# Editing an antibody Fv against a PadR family regulator

The target was a PadR family transcriptional regulator from Alphaproteobacteria.

Target sequence: MKRPVRITHSLVSLLDALSGAPAQWWHGYDLSKETGLKAGTLYPLLSRLESMGLLEARWSAPQANGRPPRHLYRLTSDGRVFVRDLIATSGAVRAT

Starting Fv, numbered sequentially along each chain: VH: EVQLVQSGPEVKKPGASIKVSCRASGYTFTDYYMTWVRQAPGQGLEWMGWIDPKYLLVNSAQKFQGRVTMTTDTSTSTAYMEVRSLRSDDTAVYYCARLTTYRYLDDNRDYWGQGTLVTVSS VL: DIVMTQSPLSLPVTLGQPASISCRSSRGLVNKYGEISLNWFQQRPGQSPRRLIHNVSNRDSGVPDRFSGSGSRTDFTLKISRVEAEDVGVYYCMQSTFLPHTFGQGTKVEIK

The predicted pose of the binder on its target:
């Protein structure tokens, strides 16, 4: 039996940011700026959401200046339904 | 027909643990949150928390964090709620309830278990 | 946590007369989509609770139309247009807009 994960303010904040632009692929840096979450909190949450099938990740295209590609994140279709239902039933995110 | 059938009443001593079960039937167990609510004798309803059985996500009221564990067994469509380090003020009827769905479009009815009386006495 | 305050806490009523129960939240209950998840529950003596109203004003299946809900932001009301004997019990408002969900204290309705 897998151990359940707590719905925290940090998780809700991340989901709120992702749902505000659901078609957008996000860099971790941009999500950190949007949510105020530090890397030590943000990346474990992104990893958890991906393992749950609520988030998908891909690498950005290689940059012309030789910089390494960056990890990009976006809600899956299941992730979008999950966030909408969570907000509708619990409203754990801020009002717009 | 949707049914939530809870485990029977229990008497416990302070410091013990209790694990209440709630067996669901008549619907797809993983489509709905399972909510736990308690009611001390002669008192009002108190929201304890809920669990998403599909994604195994939980939230609980702060007073219960650290003492309460909510789990599910999807193979038997059963939710569990455990309270550790019981005190006399944990004496209550404990309810499971199906109140909402992930894919809320038209949420026209709730379902409640029959309640489980847990008495904590020395 | 959002505090839900009901008034009155005890409501003696006369059969056939209207009754009204108030519920006030400590903050606005509007989510980012403009939705308000304010619910009303009935608990008859010796029974499990039953939801009557969801999202401020939507009656649940099988709930008689003498029950109605209204309100906005922080102030909400449950009305019973003509009280019947089966309406005896305790009524609770509950907000589910924000985690943790919170109940009001309850209003005990009894026949005079």
């Amino acid at each position: 039996m897998k151990r359940p994960v707590r719905i925290t303010h940090s998780l809700v904040s991340l989901l709120d940011a992702l749902s505000g632009a659901p078609a957008q692929w996000w860099h971790g840096y941009d999500l950190s700026k949007e949510t105020g979450l530090k890397a030590g909190t943000l990346y474990p949450l992104l990893s958890r959401l991906e393992s749950m099938g609520l988030l998908e990740a891909r690498w950005s295209a290689p940059q012309a200046n030789g910089r390494p590609p960056r990890h990009l994140y976006r809600l899956t279709s299941d992730g979008r339904v999950f966030v909408r239902d969570l907000i509708a039933t619990s409203g754990a995110v801020r009002a717009t | 027909e949707v049914q939530l059938v809870q485990s029977g009443p229990e008497v416990k001593k302070p410091g013990a643990s209790i694990k209440v079960s709630c067996r669901a039937s008549g619907y797809t167990f993983t489509d709905y949150y399972m909510t736990w609510v308690r009611q001390a004798p002669g008192q009002g309803l108190e929201w304890m928390g809920w669990i998403d059985p599909k994604y195994l996500l939980v939230n609980s009221a702060q007073k219960f964090q650290g003492r309460v564990t909510m789990t599910t067994d999807t193979s038997t469509s059963t939710a569990y709620m455990e309270v550790r380090s019981l005190r006399s003020d944990d004496t209550a009827v404990y309810y499971c309830a199906r109140l909402t769905t992930y894919r809320y479009l038209d949420d026209n009815r709730d379902y409640w278990g029959q309640g489980t009386l847990v008495t904590v006495s020395s | 946590d959002i505090v839900m305050t009901q008034s009155p806490l005890s409501l003696p009523v006369t059969l056939g007369q209207p009754a009204s129960i108030s519920c006030r939240s400590s903050r606005g209950l509007v989510n980012k989509y403009g939705e308000i998840s304010l619910n009303w529950f009935q608990q008859r003596p010796g029974q499990s609770p039953r939801r009557l109203i969801h999202n401020v004003s939507n009656r649940d299946s099988g709930v008689p139309d003498r029950f109605s809900g209204s309100g906005s932001r922080t102030d909400f009301t449950l009305k019973i247009s003509r009280v019947e004997a089966e309406d005896v019990g305790v009524y609770y408002c509950m907000q589910s807009t924000f985690l943790p969900h919170t109940f009001g204290q309850g209003t005990k309705v009894e026949i005079k």

All structures and binding outcomes described here were estimated computationally, and none was measured.

## Candidate 1

Introduced into CDR-H2, VH D52S was a predicted setback for binding. The aspartate had only grazed target F82, yet with serine the complex could not be modelled reliably. A shorter side chain may have left a gap, although so faint a contact hardly explained the result. The starting design was kept.

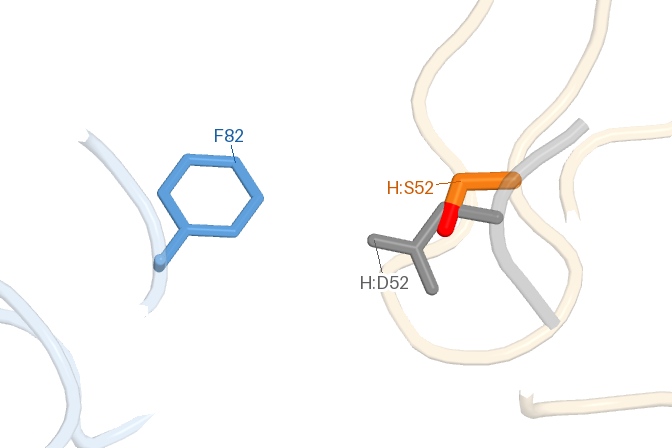
VH D52S beside target F82, with the old side chain gray, the new one orange and the target blue. Only one of the repeated predictions is pictured each time, with dashes for its possible hydrogen bonds; the description keeps to bonds found in a majority of the models.

## Candidate 2

VH V58Q in CDR-H2 and VL Y33Q in CDR-L1 together reduced predicted target engagement. VH V58 had rested against target P4 and R6 and formed backbone hydrogen bonds with V5 and I7, while VL Y33 had covered target R84 and I87. With two flexible, polar glutamines, no dependable binding arrangement emerged. Lost packing was a plausible cause, but neither edit could be blamed alone. Both were dropped.

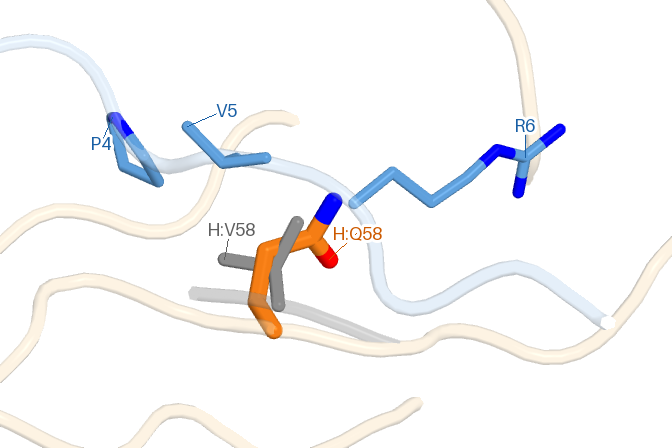
VH V58Q with target P4, V5 and R6.

## Candidate 3

Given VH Y104H in CDR-H3 and VL T97A in CDR-L3, the binder was expected to bind better. Neither residue at VH 104 touched the target consistently. VL A97 kept the hydrogen bond to target G91, which joined backbone atoms and needed no threonine hydroxyl. Elsewhere, framework residue VH T71 lost contact with target P4. These contacts did not explain the gain, but the pair became part of the best design so far.

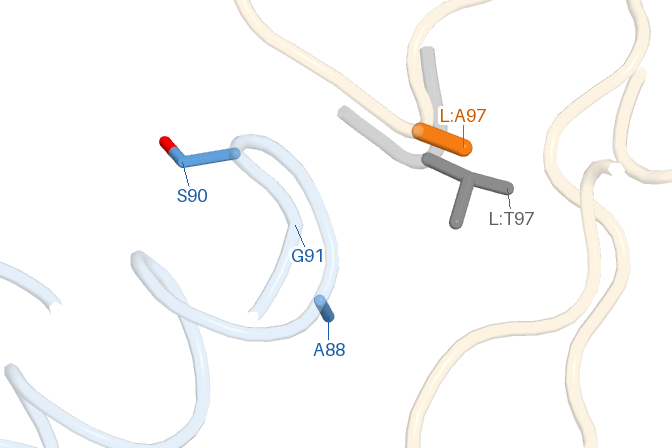
VL T97A with target A88, S90 and G91.

## Candidate 4

In this binder, VL Y33F was a neutral change for predicted binding. Phenylalanine lay against target R84, I87 and A88 just as tyrosine had, suggesting that the hydroxyl added little on this helical surface. Tyrosine stayed.

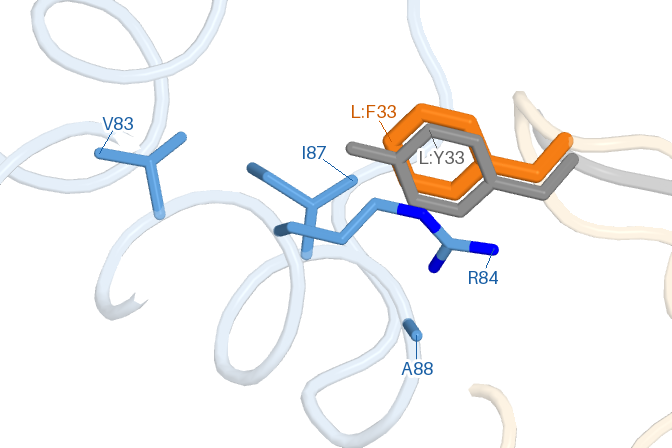
VL Y33F with target V83, R84, I87 and A88.

## Candidate 5

With VL Y33R and the CDR-L3 edit VL L99H, computed engagement was comparable to that of the best design so far. Arginine still packed against target R84 and I87, probably through its long aliphatic stem, but lost A88 and brought a like charge near R84. Leucine at VL 99 had contacted target I7 and S90, whereas histidine only brushed S90, G91 and A92.

The backbone bond from VL A97 to target G91 disappeared, while VH gained contacts with target P4 and L86. Gains and losses may have cancelled, and neither edit was kept.

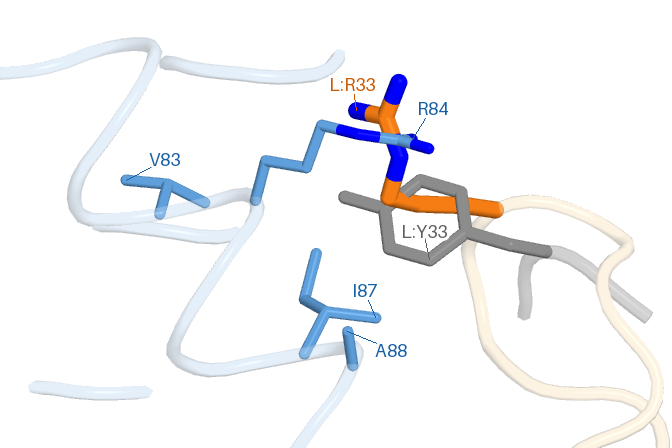
VL Y33R with target V83, R84, I87 and A88.

## Candidate 6

Given VL Y33W, the binder was predicted to bind about as well as before. The larger ring retained target R84 and I87 but not A88. Neighbouring VL K32 exchanged its packing against target I87 for a hydrogen bond to S19. Extra aromatic surface apparently offered no net benefit, so the edit was set aside.

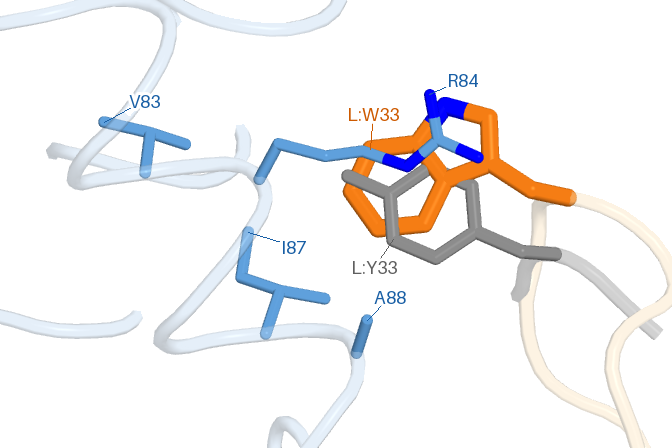
VL Y33W with target V83, R84, I87 and A88.

## Candidate 7

Introduced into CDR-H3, VH T101S made little difference to modelled binding. Threonine had skimmed target D85, and serine made similarly faint contact with D85 and T89. The missing methyl group seemed to have done little at the interface. The edit was not carried forward.

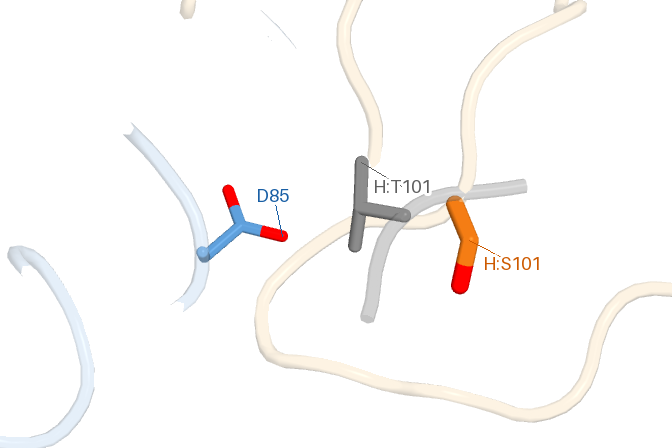
VH T101S with target D85.

## Candidate 8

VL A97T, which restored the starting residue, left predicted engagement comparable to that of the best design so far. Alanine's backbone bond to target G91 gave way to light contact with S90 and G91. VH T71 regained target P4, and VH R103 came near the like charge of target R84.

This candidate differed from the start only by VH Y104H, suggesting that the histidine accounted for much of the earlier gain despite lacking a steady contact. VL A97 remained in place.

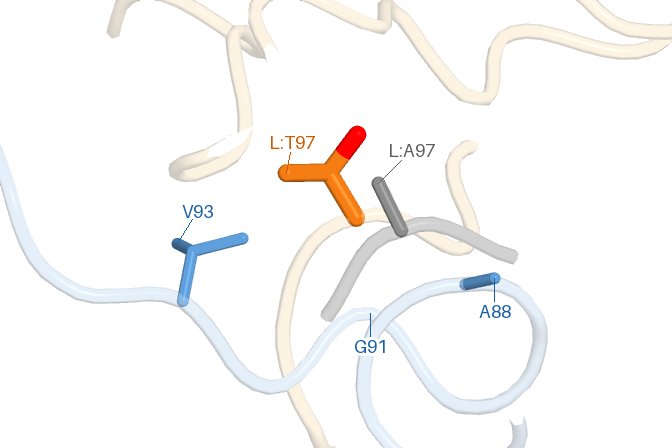
VL A97T with target A88, G91 and V93.

## Candidate 9

With VH R103S in CDR-H3 and VL Y33D, the binder was expected to bind worse. VH R103 had packed against target V81 and formed a salt bridge with D85, but serine held no lasting contact. Aspartate at VL 33 only grazed target I87, where tyrosine had spanned three residues.

The binder shifted, losing both the salt bridge from VL E35 to target R84 and the backbone bond to target G91. Shortening two side chains on the same helix probably removed too much support, although their separate effects were unknown. Both edits were discarded.

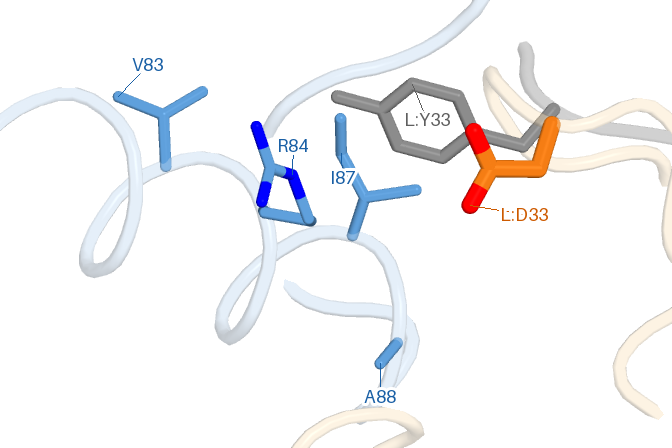
VL Y33D with target V83, R84, I87 and A88.

## Candidate 10

Placed in CDR-H1, VH Y33E was a setback for computed binding. This tyrosine had lightly touched target D85, L86 and T89. Glutamate formed a salt bridge with target R94, but the binder moved and VL F98 lost contact with target G91. The new charge pair may not have repaid the loss of the ring and the cost of desolvating a carboxylate. Tyrosine was retained.

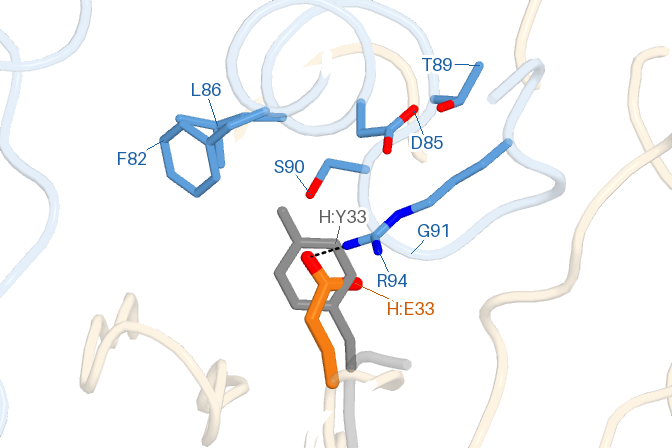
VH Y33E with target residues including D85, L86, T89 and R94.

## Candidate 11

VL L99I improved predicted engagement relative to the best design so far. Leucine had packed against target I7 and S90, while isoleucine merely brushed S90. Elsewhere, VH W50 traded target T89 for L86, framework residues VH Q65 and T71 picked up target R6 and P4, and VL F98 lost target G91.

The local contacts did not explain the gain. Moving the side chain's branch point may have let VH settle more favorably. The edit was carried forward.

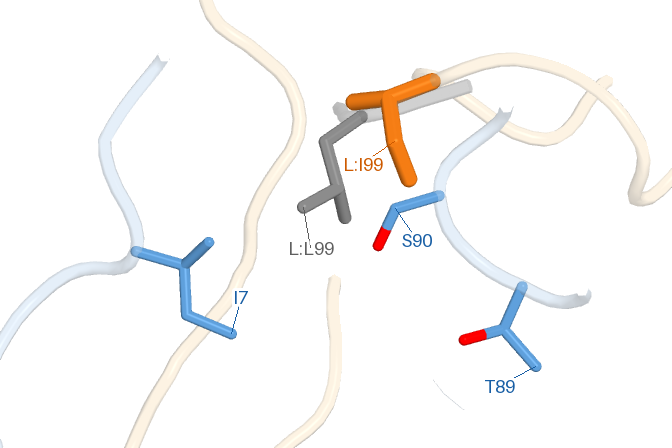
VL L99I with target I7, T89 and S90.

## Candidate 12

Given VH Y55P and VH L56I in CDR-H2, the binder was predicted to bind far worse. VH Y55 had sat against the hydrophobic target residues M52, L54 and F82. VH L56 had touched target K2 and made a backbone hydrogen bond with V5.

The edited binder could not be placed with confidence. Proline removed an aromatic ring and restricted the backbone, while isoleucine added branching near the main chain, so either could have disturbed the loop. Neither was kept.

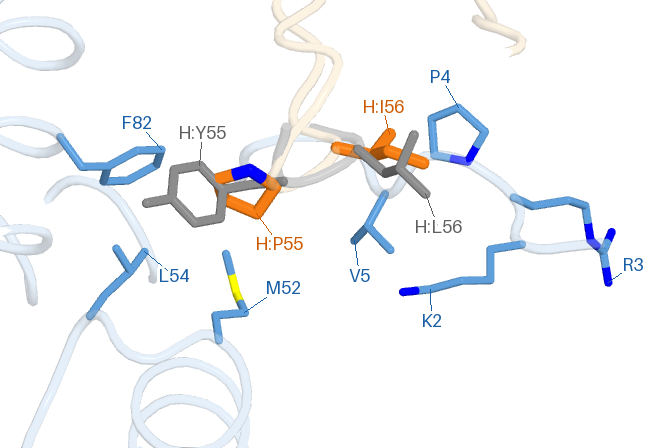
VH Y55P and L56I overlaid on the earlier design's pose, with target K2 to V5, M52, L54 and F82.

## Candidate 13

Introduced together into CDR-H2, VH W50Y and VH V58F were a predicted improvement for binding. Tryptophan had contacted target I7 and L86, whereas tyrosine contacted I7 and S90 and hydrogen-bonded to S90. Valine at VH 58 had by now packed only against target R6. Phenylalanine extended across P4, V5 and R6 and preserved both backbone bonds, although VH Q65 lost its contact with target R6.

The added polar bond, the broader packing or both may have helped. The pair entered the best design so far.

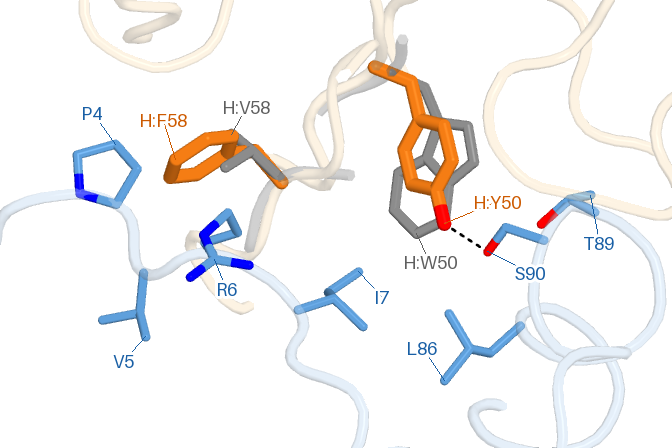
VH V58F and W50Y with target P4 to I7, L86, T89 and S90.

## Candidate 14

VH Y55G sharply reduced computed engagement. Glycine left no side chain to cover target M52, L54 and F82, and no reliable complex was obtained. This single edit pointed to the importance of the tyrosine, probably through hydrophobic packing, though glycine's flexibility may also have contributed. Loss of the same ring could have explained candidate 12. The edit was rejected.

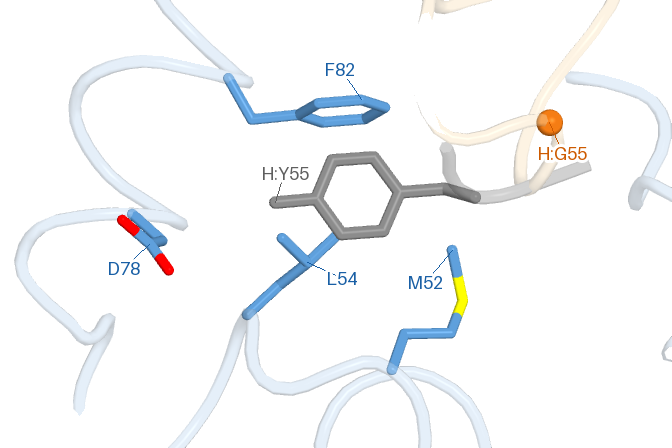
VH Y55G with target M52, L54, D78 and F82.

## Candidate 15

With VH F58W, the binder was expected to bind less well. Tryptophan kept the packing against target P4, V5 and R6 and both backbone bonds, and VH Q65 even regained target R6. The contacts gave no reason for the decline, though the bulkier ring may have fitted less comfortably. Phenylalanine stayed.

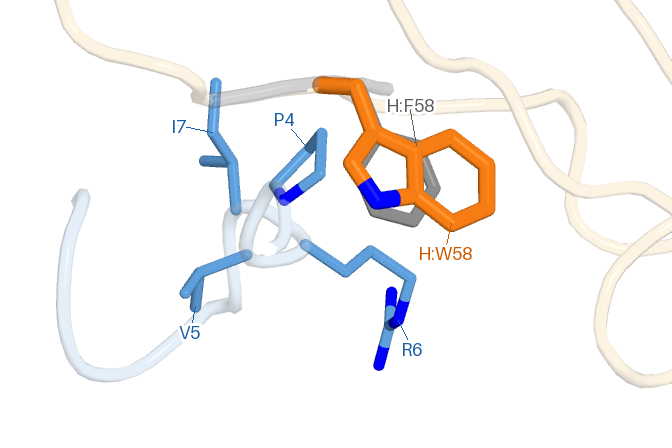
VH F58W with target P4, V5, R6 and I7.

## Candidate 16

Introduced into this binder, VH D52F was an improvement for predicted binding. Where aspartate had scarcely reached target F82, phenylalanine packed against I7, F82 and D85. VH K54 gained a salt bridge with target D78 and VH Q65 contacted target R6, while VH Y50 lost target I7.

Taken with the serine result, this suggested a largely nonpolar space that rewarded being filled, since removing the charge alone had not helped. The edit was kept.

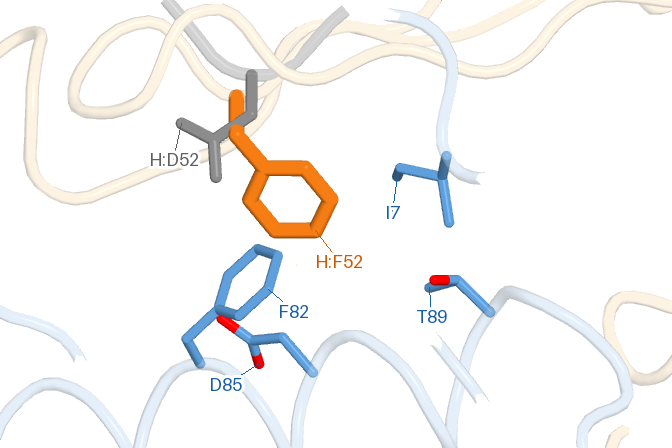
VH D52F with target I7, F82, D85 and T89.

## The resulting design and what the target favored

Candidate 16 was the best overall, with a confidently modelled interface and far better predicted binding than the start. It carried VH W50Y, D52F, V58F and Y104H, together with VL T97A and L99I.

Final sequences: VH: EVQLVQSGPEVKKPGASIKVSCRASGYTFTDYYMTWVRQAPGQGLEWMGYIFPKYLLFNSAQKFQGRVTMTTDTSTSTAYMEVRSLRSDDTAVYYCARLTTYRHLDDNRDYWGQGTLVTVSS VL: DIVMTQSPLSLPVTLGQPASISCRSSRGLVNKYGEISLNWFQQRPGQSPRRLIHNVSNRDSGVPDRFSGSGSRTDFTLKISRVEAEDVGVYYCMQSAFIPHTFGQGTKVEIK

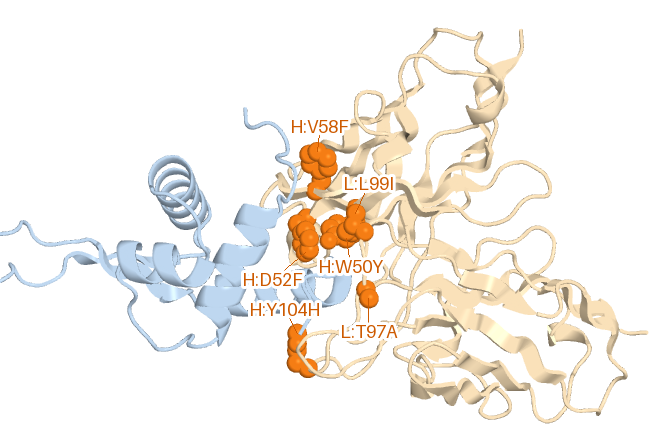
The whole final complex, with the target pale blue, the binder pale orange and side chains that differ from the start as orange spheres.

The predictions favored an interface centred on CDR-H2. Aromatic VH F52 and Y55, with aliphatic L57, covered the hydrophobic surface around target I7, M52 and F82. VH L56 and F58 made backbone bonds along target V5 to I7, with phenylalanine preferred over tryptophan at VH 58. VH Y50, tested only alongside F58, supplied a hydrogen bond, which went to target T89 in the final model.

Around this core, the favored design paired VH K54 with target D78, VL K32 with target D16, and VL E35 with target R84. VL 33 accepted any of the three aromatic residues tried, VL 99 did best with isoleucine, and histidine appeared useful at VH 104 for unclear reasons.

The predictions argued against small side chains at VH 52 or 55, glutamate at VH 33, and the paired polar edits that replaced VL Y33 along with VH V58 or R103. Overall, they favored filling nonpolar space while preserving the backbone hydrogen bonds.